# Designing a minibinder for a Rhizobium DUF930 protein

The target is a DUF930 domain-containing protein from Rhizobium sp. 9140.

Target sequence: MTPSEQAAYVPATPAIPQAKPTPAPAPKPAKTLYSKNILADPRVRGALDTLPPEARLVQICSIEALEQTRHSSAAFVPEIIKVFGRNGGLISGQHLSARGGAVRSRGVWREITFECTVNATFDTITAFRFALGGTIPRSAWASRRLPAD

Starting binder: MDEEEFARLLRYAAVVLLIALIAEVEKIGGEEYREEFMFMTNDAFSEKRIYRALRKLMELVRKSKDEEVREKLEKIVEEYVEYLDKALKELKE

The predicted pose of the binder on its target:
Amino acid sequence: MTPSEQAAYVPATPAIPQAKPTPAPAPKPAKTLYSKNILADPRVRGALDTLPPEARLVQICSIEALEQTRHSSAAFVPEIIKVFGRNGGLISGQHLSARGGAVRSRGVWREITFECTVNATFDTITAFRFALGGTIPRSAWASRRLPAD
Amino acid sequence: MDEEEFARLLRYAAVVLLIALIAEVEKIGGEEYREEFMFMTNDAFSEKRIYRALRKLMELVRKSKDEEVREKLEKIVEEYVEYLDKALKELKE
């Protein structure tokens, strides 16, 4: 049972129509992986190597997602990424499916979806797909636990 | 090396080190710290949030009643503060 799904904000009780979330676009394969040198740096590698596999997977994939968004547009300056929203994501073995994620750029949160697979030793990304969605309205930030600052 | 790329690398390293420290503290301090620090790691990706998380971590370490655990946690926190301090100095320069 996932109470967060039942606690989804703005249930069907209001007298006026509620804005529906904009569907995230289907994630597309990344043409290039941008985090290879960062993940190989001894400072980053040493810290990653002390994490349990699930936490390591999340951090490795999050770093690549941030780098991908930065390369998606010269105007995009990613500050923070939140991998799991209230609808959650899924970790299955070596794979992370981040649905309902959000990335903040220049003080504004946007939807992000990404799929990320790492190798068997949890140190290298073998496949990455992502898509940026629309701007998340400020009225939804609190309920999605997205910090304003 | 590109100055902005180096700064991003140091910020990533600082965040990963904070997450690793929190995971190590959870392992040593037991389950009572787990939810508090897992929540902080999800939100501690800015310099301001890193310092907030560190202060809360130090408060929890000071509350430990087992002296051996407290001393071990304090040592680990001190090592992390040294790493964070060096990383932040490099970001400023």

All structures and binding outcomes here are computed predictions, with no experimental measurement behind them.

## Helix 1 and the target's helices

Trial 1 tries L9H/N42S/R49W. Binder L9 rests on target D41, N42 has no steady partner, and R49 grazes target I80 and D149. Should we expect these swaps to improve the starting design?

Result: No, expect a steep decline. No reliable binding position emerges, so the cause is unclear. The start remains the incumbent, the best design so far.

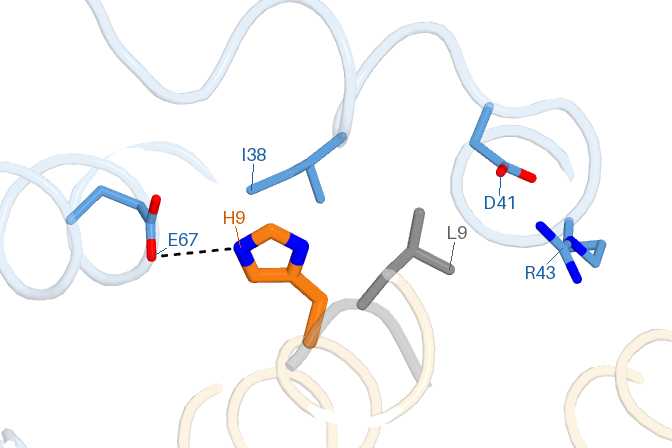
L9H near target I38, D41, R43 and E67, with the old side chain gray, the new one orange and target residues blue. In every panel, a dashed line is a polar contact in that particular model; the discussion ignores those that don't recur across predictions.

Trial 2 tries R8Y/Y12R/L17I. Binder R8 forms a salt bridge with target E67, Y12 hydrogen-bonds to E67 and lies against target I38, I63 and L66, and L17 touches target A47. Gain, loss or wash?

Result: A large predicted loss, again without a dependable pose. Placing a charge in Y12's hydrophobic surroundings is a plausible cause.

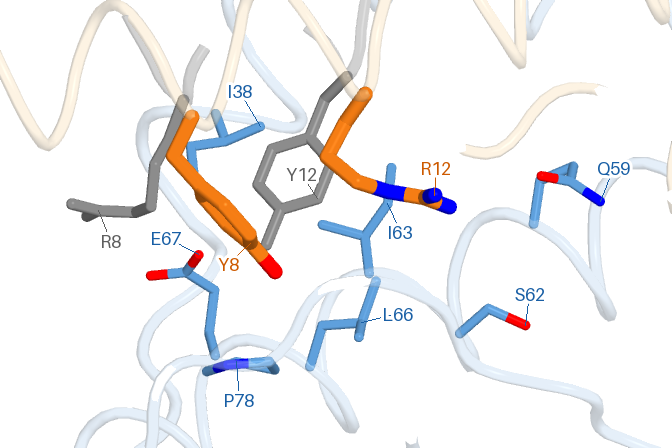
Y12R/R8Y overlaid on the incumbent's pose, near target I38, I63, L66 and E67.

Trial 3 tries Y12N/A13D/R49V. Binder Y12 and R49 sit as before, while A13 brushes target R43 and V44. Does the fit improve?

Result: No, predicted binding worsens sharply, with no convincing complex. Asparagine probably cannot fill the tyrosine's space, though the other swaps may contribute.

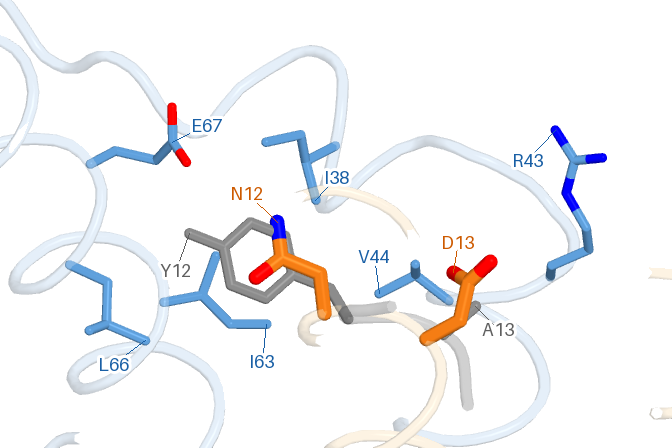
Y12N/A13D overlaid on the incumbent's pose, near target I38, R43, V44 and I63.

Trial 4 tries L10I/V16I. Binder L10 leans on target R43, and V16 on target A47 and L48. Should we expect an improvement?

Result: Yes, improvement is expected, and both swaps carry forward. I10 only skims R43, while I16 extends its contacts to target L51 and Q59. Its extra carbon may fill this largely hydrophobic patch better.

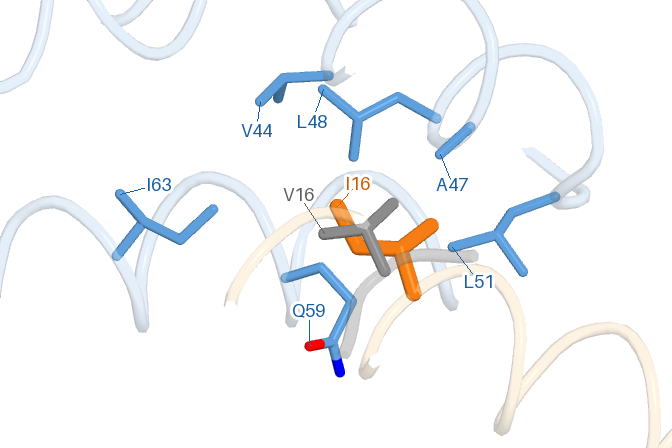
V16I among target A47, L48, L51 and Q59.

## Contacts across helices 1, 2 and 3

Trial 5 tries F39D/A44S. Binder F39 lies against target P147, and A44 has no consistent contact. Is this a gain, a loss or a wash?

Result: A large predicted loss. The binder finds no trustworthy pose, leaving no contacts to explain why.

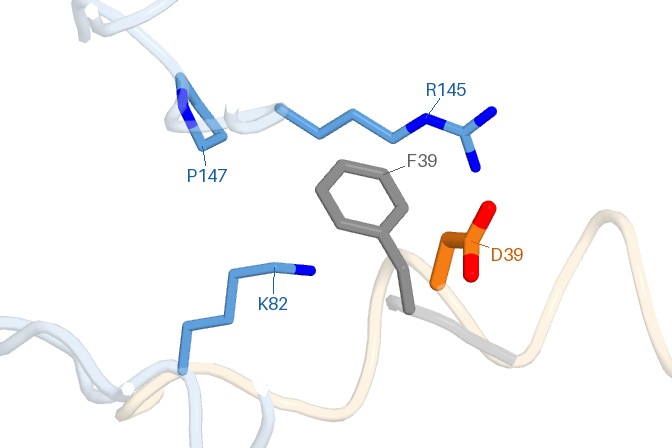
F39D overlaid on the incumbent's pose, near target K82, R145 and P147.

Trial 6 tries L17Y/A53Y/L73M. Binder L17 touches target A47, while A53 and L73 make no lasting contact. Do the surfaces match better?

Result: Yes, predicted binding improves, and this becomes the incumbent. Y17 covers target G46, A47 and T50 and hydrogen-bonds to A47's backbone. A broad ring probably suits such small residues, although Y53 and M73, still without partners, could help indirectly.

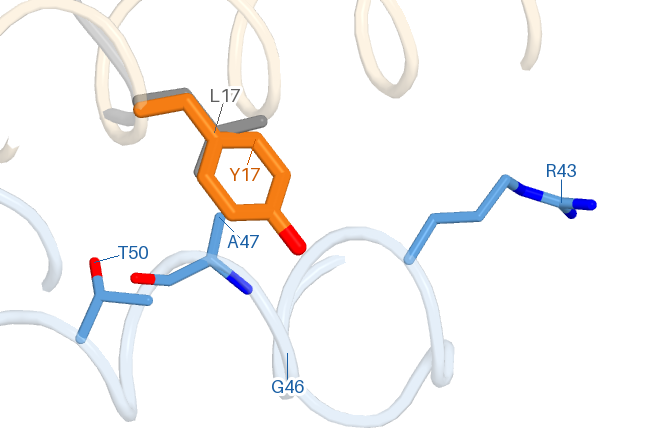
L17Y beside target G46, A47 and T50.

Trial 7 tries L9H/F39D/R49W. Binder L9 now touches target I38, D41, R43 and V44, and F39 grazes target F84. Binder R49 rests on target P147 and pairs with D149. Should we expect a better binder?

Result: Yes, improvement is expected, and all three stay. H9 hydrogen-bonds to target D41, and D39 forms a salt bridge with target R145. W49 spreads over target E79, I80, R104 and P147, hydrogen-bonding to E79, while binder Y53 now reaches I80. Each swap appeared earlier in a variant that fared far worse, so the accompanying swaps or the updated background evidently matter.

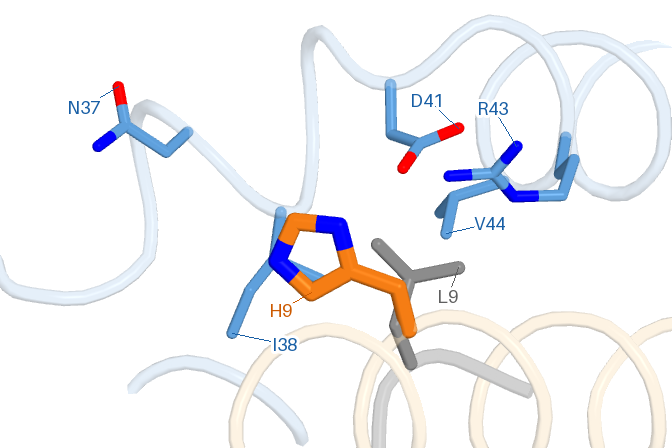
L9H beside target I38, D41, R43 and V44.

Trial 8 tries E5K/A20D/Y53W. Binder E5 brushes target N37, and A20 brushes target T50 and L51. Binder Y53 rests on target I80 and hydrogen-bonds to K82. Gain, loss or wash?

Result: A predicted loss. K5 changes little and D20 presses on T50, but W53 loses both partners. Losing tyrosine's hydroxyl, or putting an acid near hydrophobic L51, may be responsible.

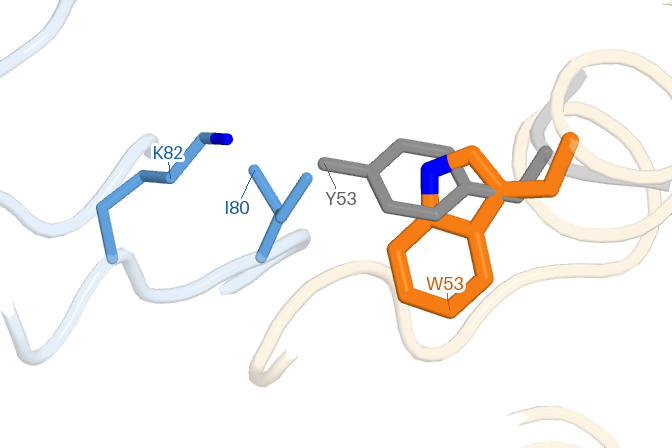
Y53W near target I80 and K82.

Trial 9 tries R8K/F45M. Binder R8 pairs with target E67 but lies against the similarly charged R70, and F45 touches target I80. Does complementarity improve?

Result: No, predicted binding is about the same, and the incumbent stays. K8 keeps the salt bridge and the nearby like charge, and M45 still touches I80. Both seem adequate substitutes.

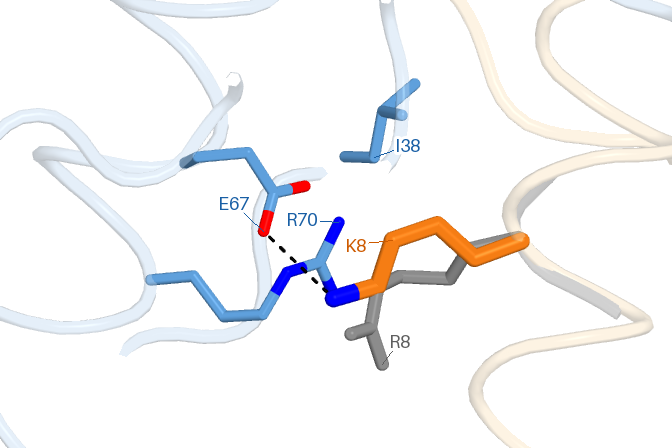
R8K beside target I38, E67 and R70.

## The binder's loop and the target's strand

Trial 10 tries F45R/M58E. Binder F45 sits on target I80, while M58 has no steady target contact. Should we expect an improvement?

Result: No, expect a large decline. R45 trades I80 for target L66 and a hydrogen bond to Q59, and binder R52 and Y53 lose contacts with target D149 and I80. The loop may have shifted, or E58 may unsettle helix 3.

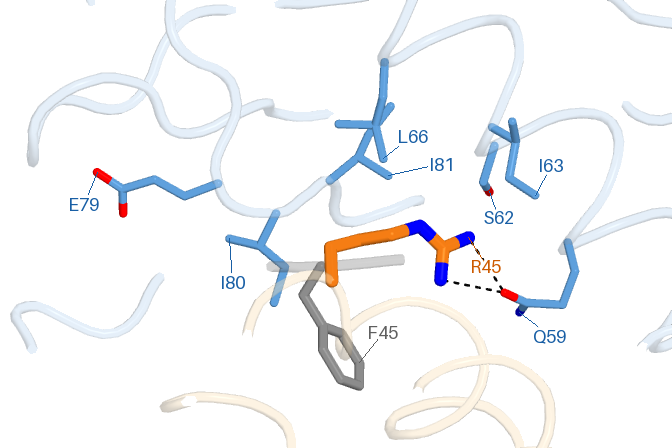
F45R near target Q59, L66 and I80.

Trial 11 tries D43L/F45S. Binder D43 forms a salt bridge with target K82 and a backbone hydrogen bond to Q59. Both it and F45 touch target I80. Gain, loss or wash?

Result: A predicted gain, giving a new incumbent. L43 nestles against target S62, I63 and L66, and S45 hydrogen-bonds to the backbone of target P78 and E79. The loop's own backbone pairs with target I81 and E79, and binder N42 settles along the same strand. Burying leucine and pairing backbones apparently outweigh the lost salt bridge.

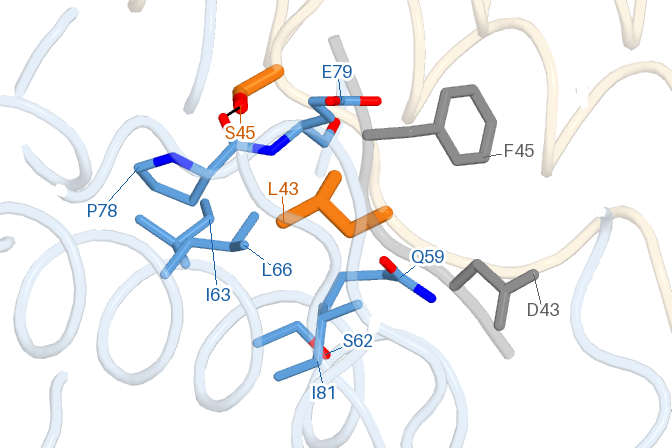
D43L/F45S near target S62, I63, L66, E79 and I81.

## The rim of the interface

Trial 12 tries F6E/I19Q. Binder F6 lies on target R43, and I19 on target Q59. Do these swaps improve the fit?

Result: No, predicted binding worsens. E6 gains a salt bridge to R43 and Q19 still touches Q59, but binder Y17 loses its hydrogen bond. An exposed charge pair may not repay the loss of two hydrophobic side chains.

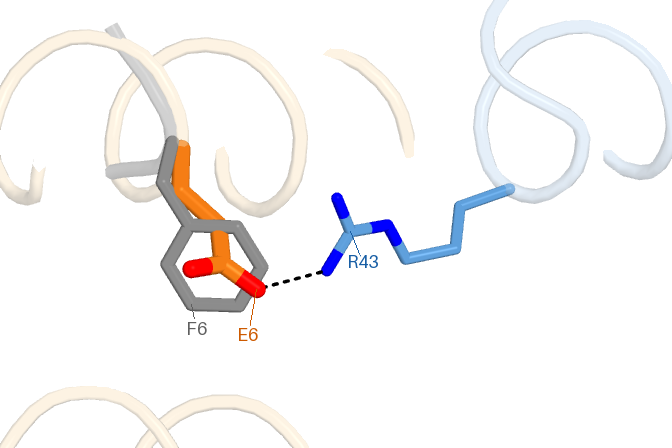
F6E beside target R43.

Trial 13 tries A44S/A87L. Binder A44 now touches target I80, while A87 has no regular partner. Should we expect the binder to improve?

Result: No, expect a decline. S44 adds a hydrogen bond to target E79's backbone, L87 grazes target R43, and binder E90 pairs with R43. These added contacts do not explain the drop.

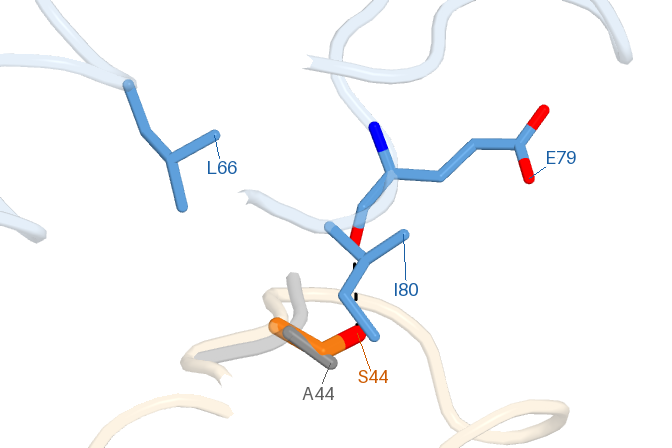
A44S near target L66, E79 and I80.

Trial 14 tries E26A/G30S. Neither binder residue holds a contact with the target. Gain, loss or wash?

Result: A predicted loss. The replacements make no steady contacts either, so the effect is presumably indirect, perhaps through the turn after helix 1, where glycine's flexibility could matter.

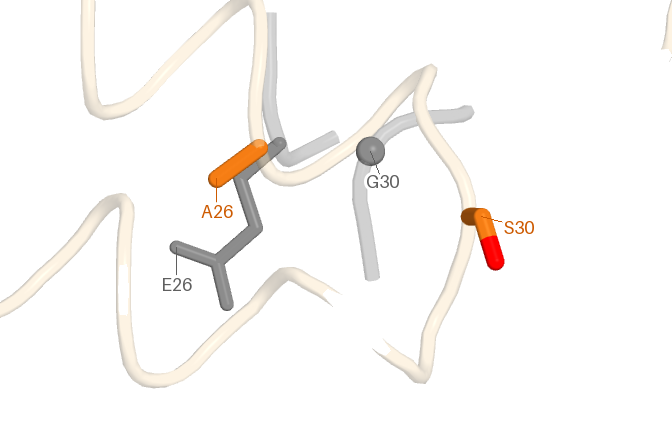
E26A/G30S, with no target residue close enough to draw.

## Polar and aromatic contacts

Trial 15 tries R8N/S45R. Binder R8 pairs with target E67, and S45 bonds to the backbone of target P78 and E79. Is the interface better matched?

Result: No, predicted binding is essentially unchanged, and the incumbent stands. N8 hydrogen-bonds to E67, while R45 keeps backbone bonds to P78 and E79 and takes over the salt bridge, near target R70. Arginine at 45 thus seems tolerable in this setting, unlike that of trial 10.

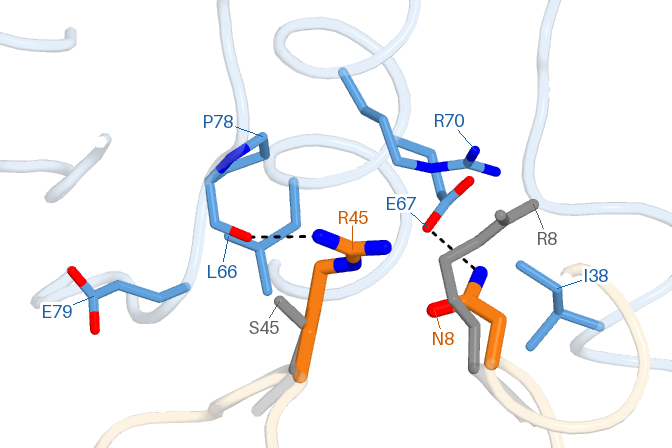
S45R/R8N near target E67, R70, P78 and E79.

Trial 16 tries Y17M/D39E/R52L. Binder Y17 covers target G46, A47 and T50, D39 pairs with target K82 and R145, and R52 hydrogen-bonds to target D149's backbone. Should we expect an improvement?

Result: No, expect a decline. M17 loses G46 and the hydrogen bond to A47, E39 keeps only R145, and L52 hardly reaches D149. Any of these losses could contribute.

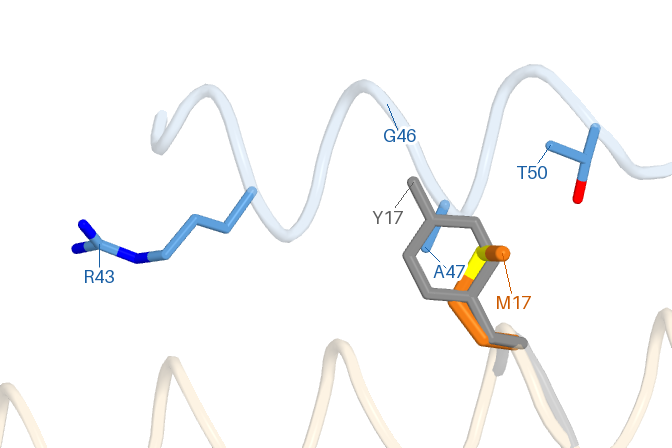
Y17M beside target G46, A47 and T50.

Trial 17 tries H9R/W49F/E71K. Binder H9 hydrogen-bonds to target D41, W49 covers target E79, I80, R104 and P147, and E71 has no stable partner. Gain, loss or wash?

Result: A predicted wash, so the incumbent remains. R9 forms a salt bridge with D41, and K71 stays unpartnered. F49 covers the same residues without tryptophan's hydrogen bond to E79, suggesting that ring packing matters more.

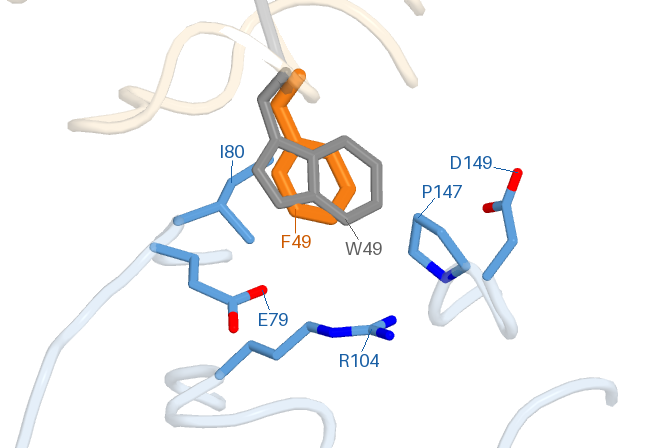
W49F against target E79, I80, R104 and P147.

## What the target wants

The best design comes from trial 11 and carries L9H/L10I/V16I/L17Y/F39D/D43L/F45S/R49W/A53Y/L73M. It is predicted to bind far better than the start, with a confidently modelled interface.

Final binder: MDEEEFARHIRYAAVIYLIALIAEVEKIGGEEYREEFMDMTNLASSEKWIYRYLRKLMELVRKSKDEEVREKMEKIVEEYVEYLDKALKELKE

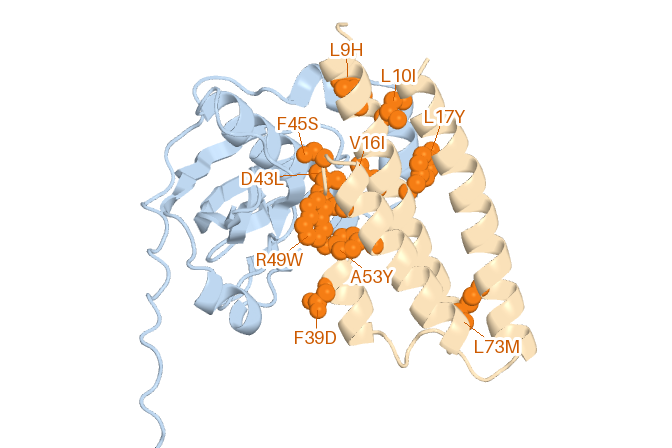
The final complex, with the target pale blue, the binder pale orange and side chains changed from the start as orange spheres.

On binder helix 1, the predictions favor Y12 against target I38, I63 and L66, I16 against target A47, L48 and L51, and Y17 over target G46 to T50. Binder positions 8 and 9 accept several polar side chains able to bond to target E67 and D41, respectively.

Along the target's strand, they favor leucine at binder 43 and a loop whose backbone pairs with target E79 and I81, with serine or arginine at 45. Nearby, they favor binder D39 between target K82 and R145, an aromatic ring at 49, R52 beside target D149, and Y53 on target I80.

The predictions argue against replacing binder Y12 with arginine or asparagine, making F6 and I19 polar together, or assuming that distant swaps and added hydrogen bonds are harmless. Because every trial combines swaps, these preferences remain inferences about individual positions.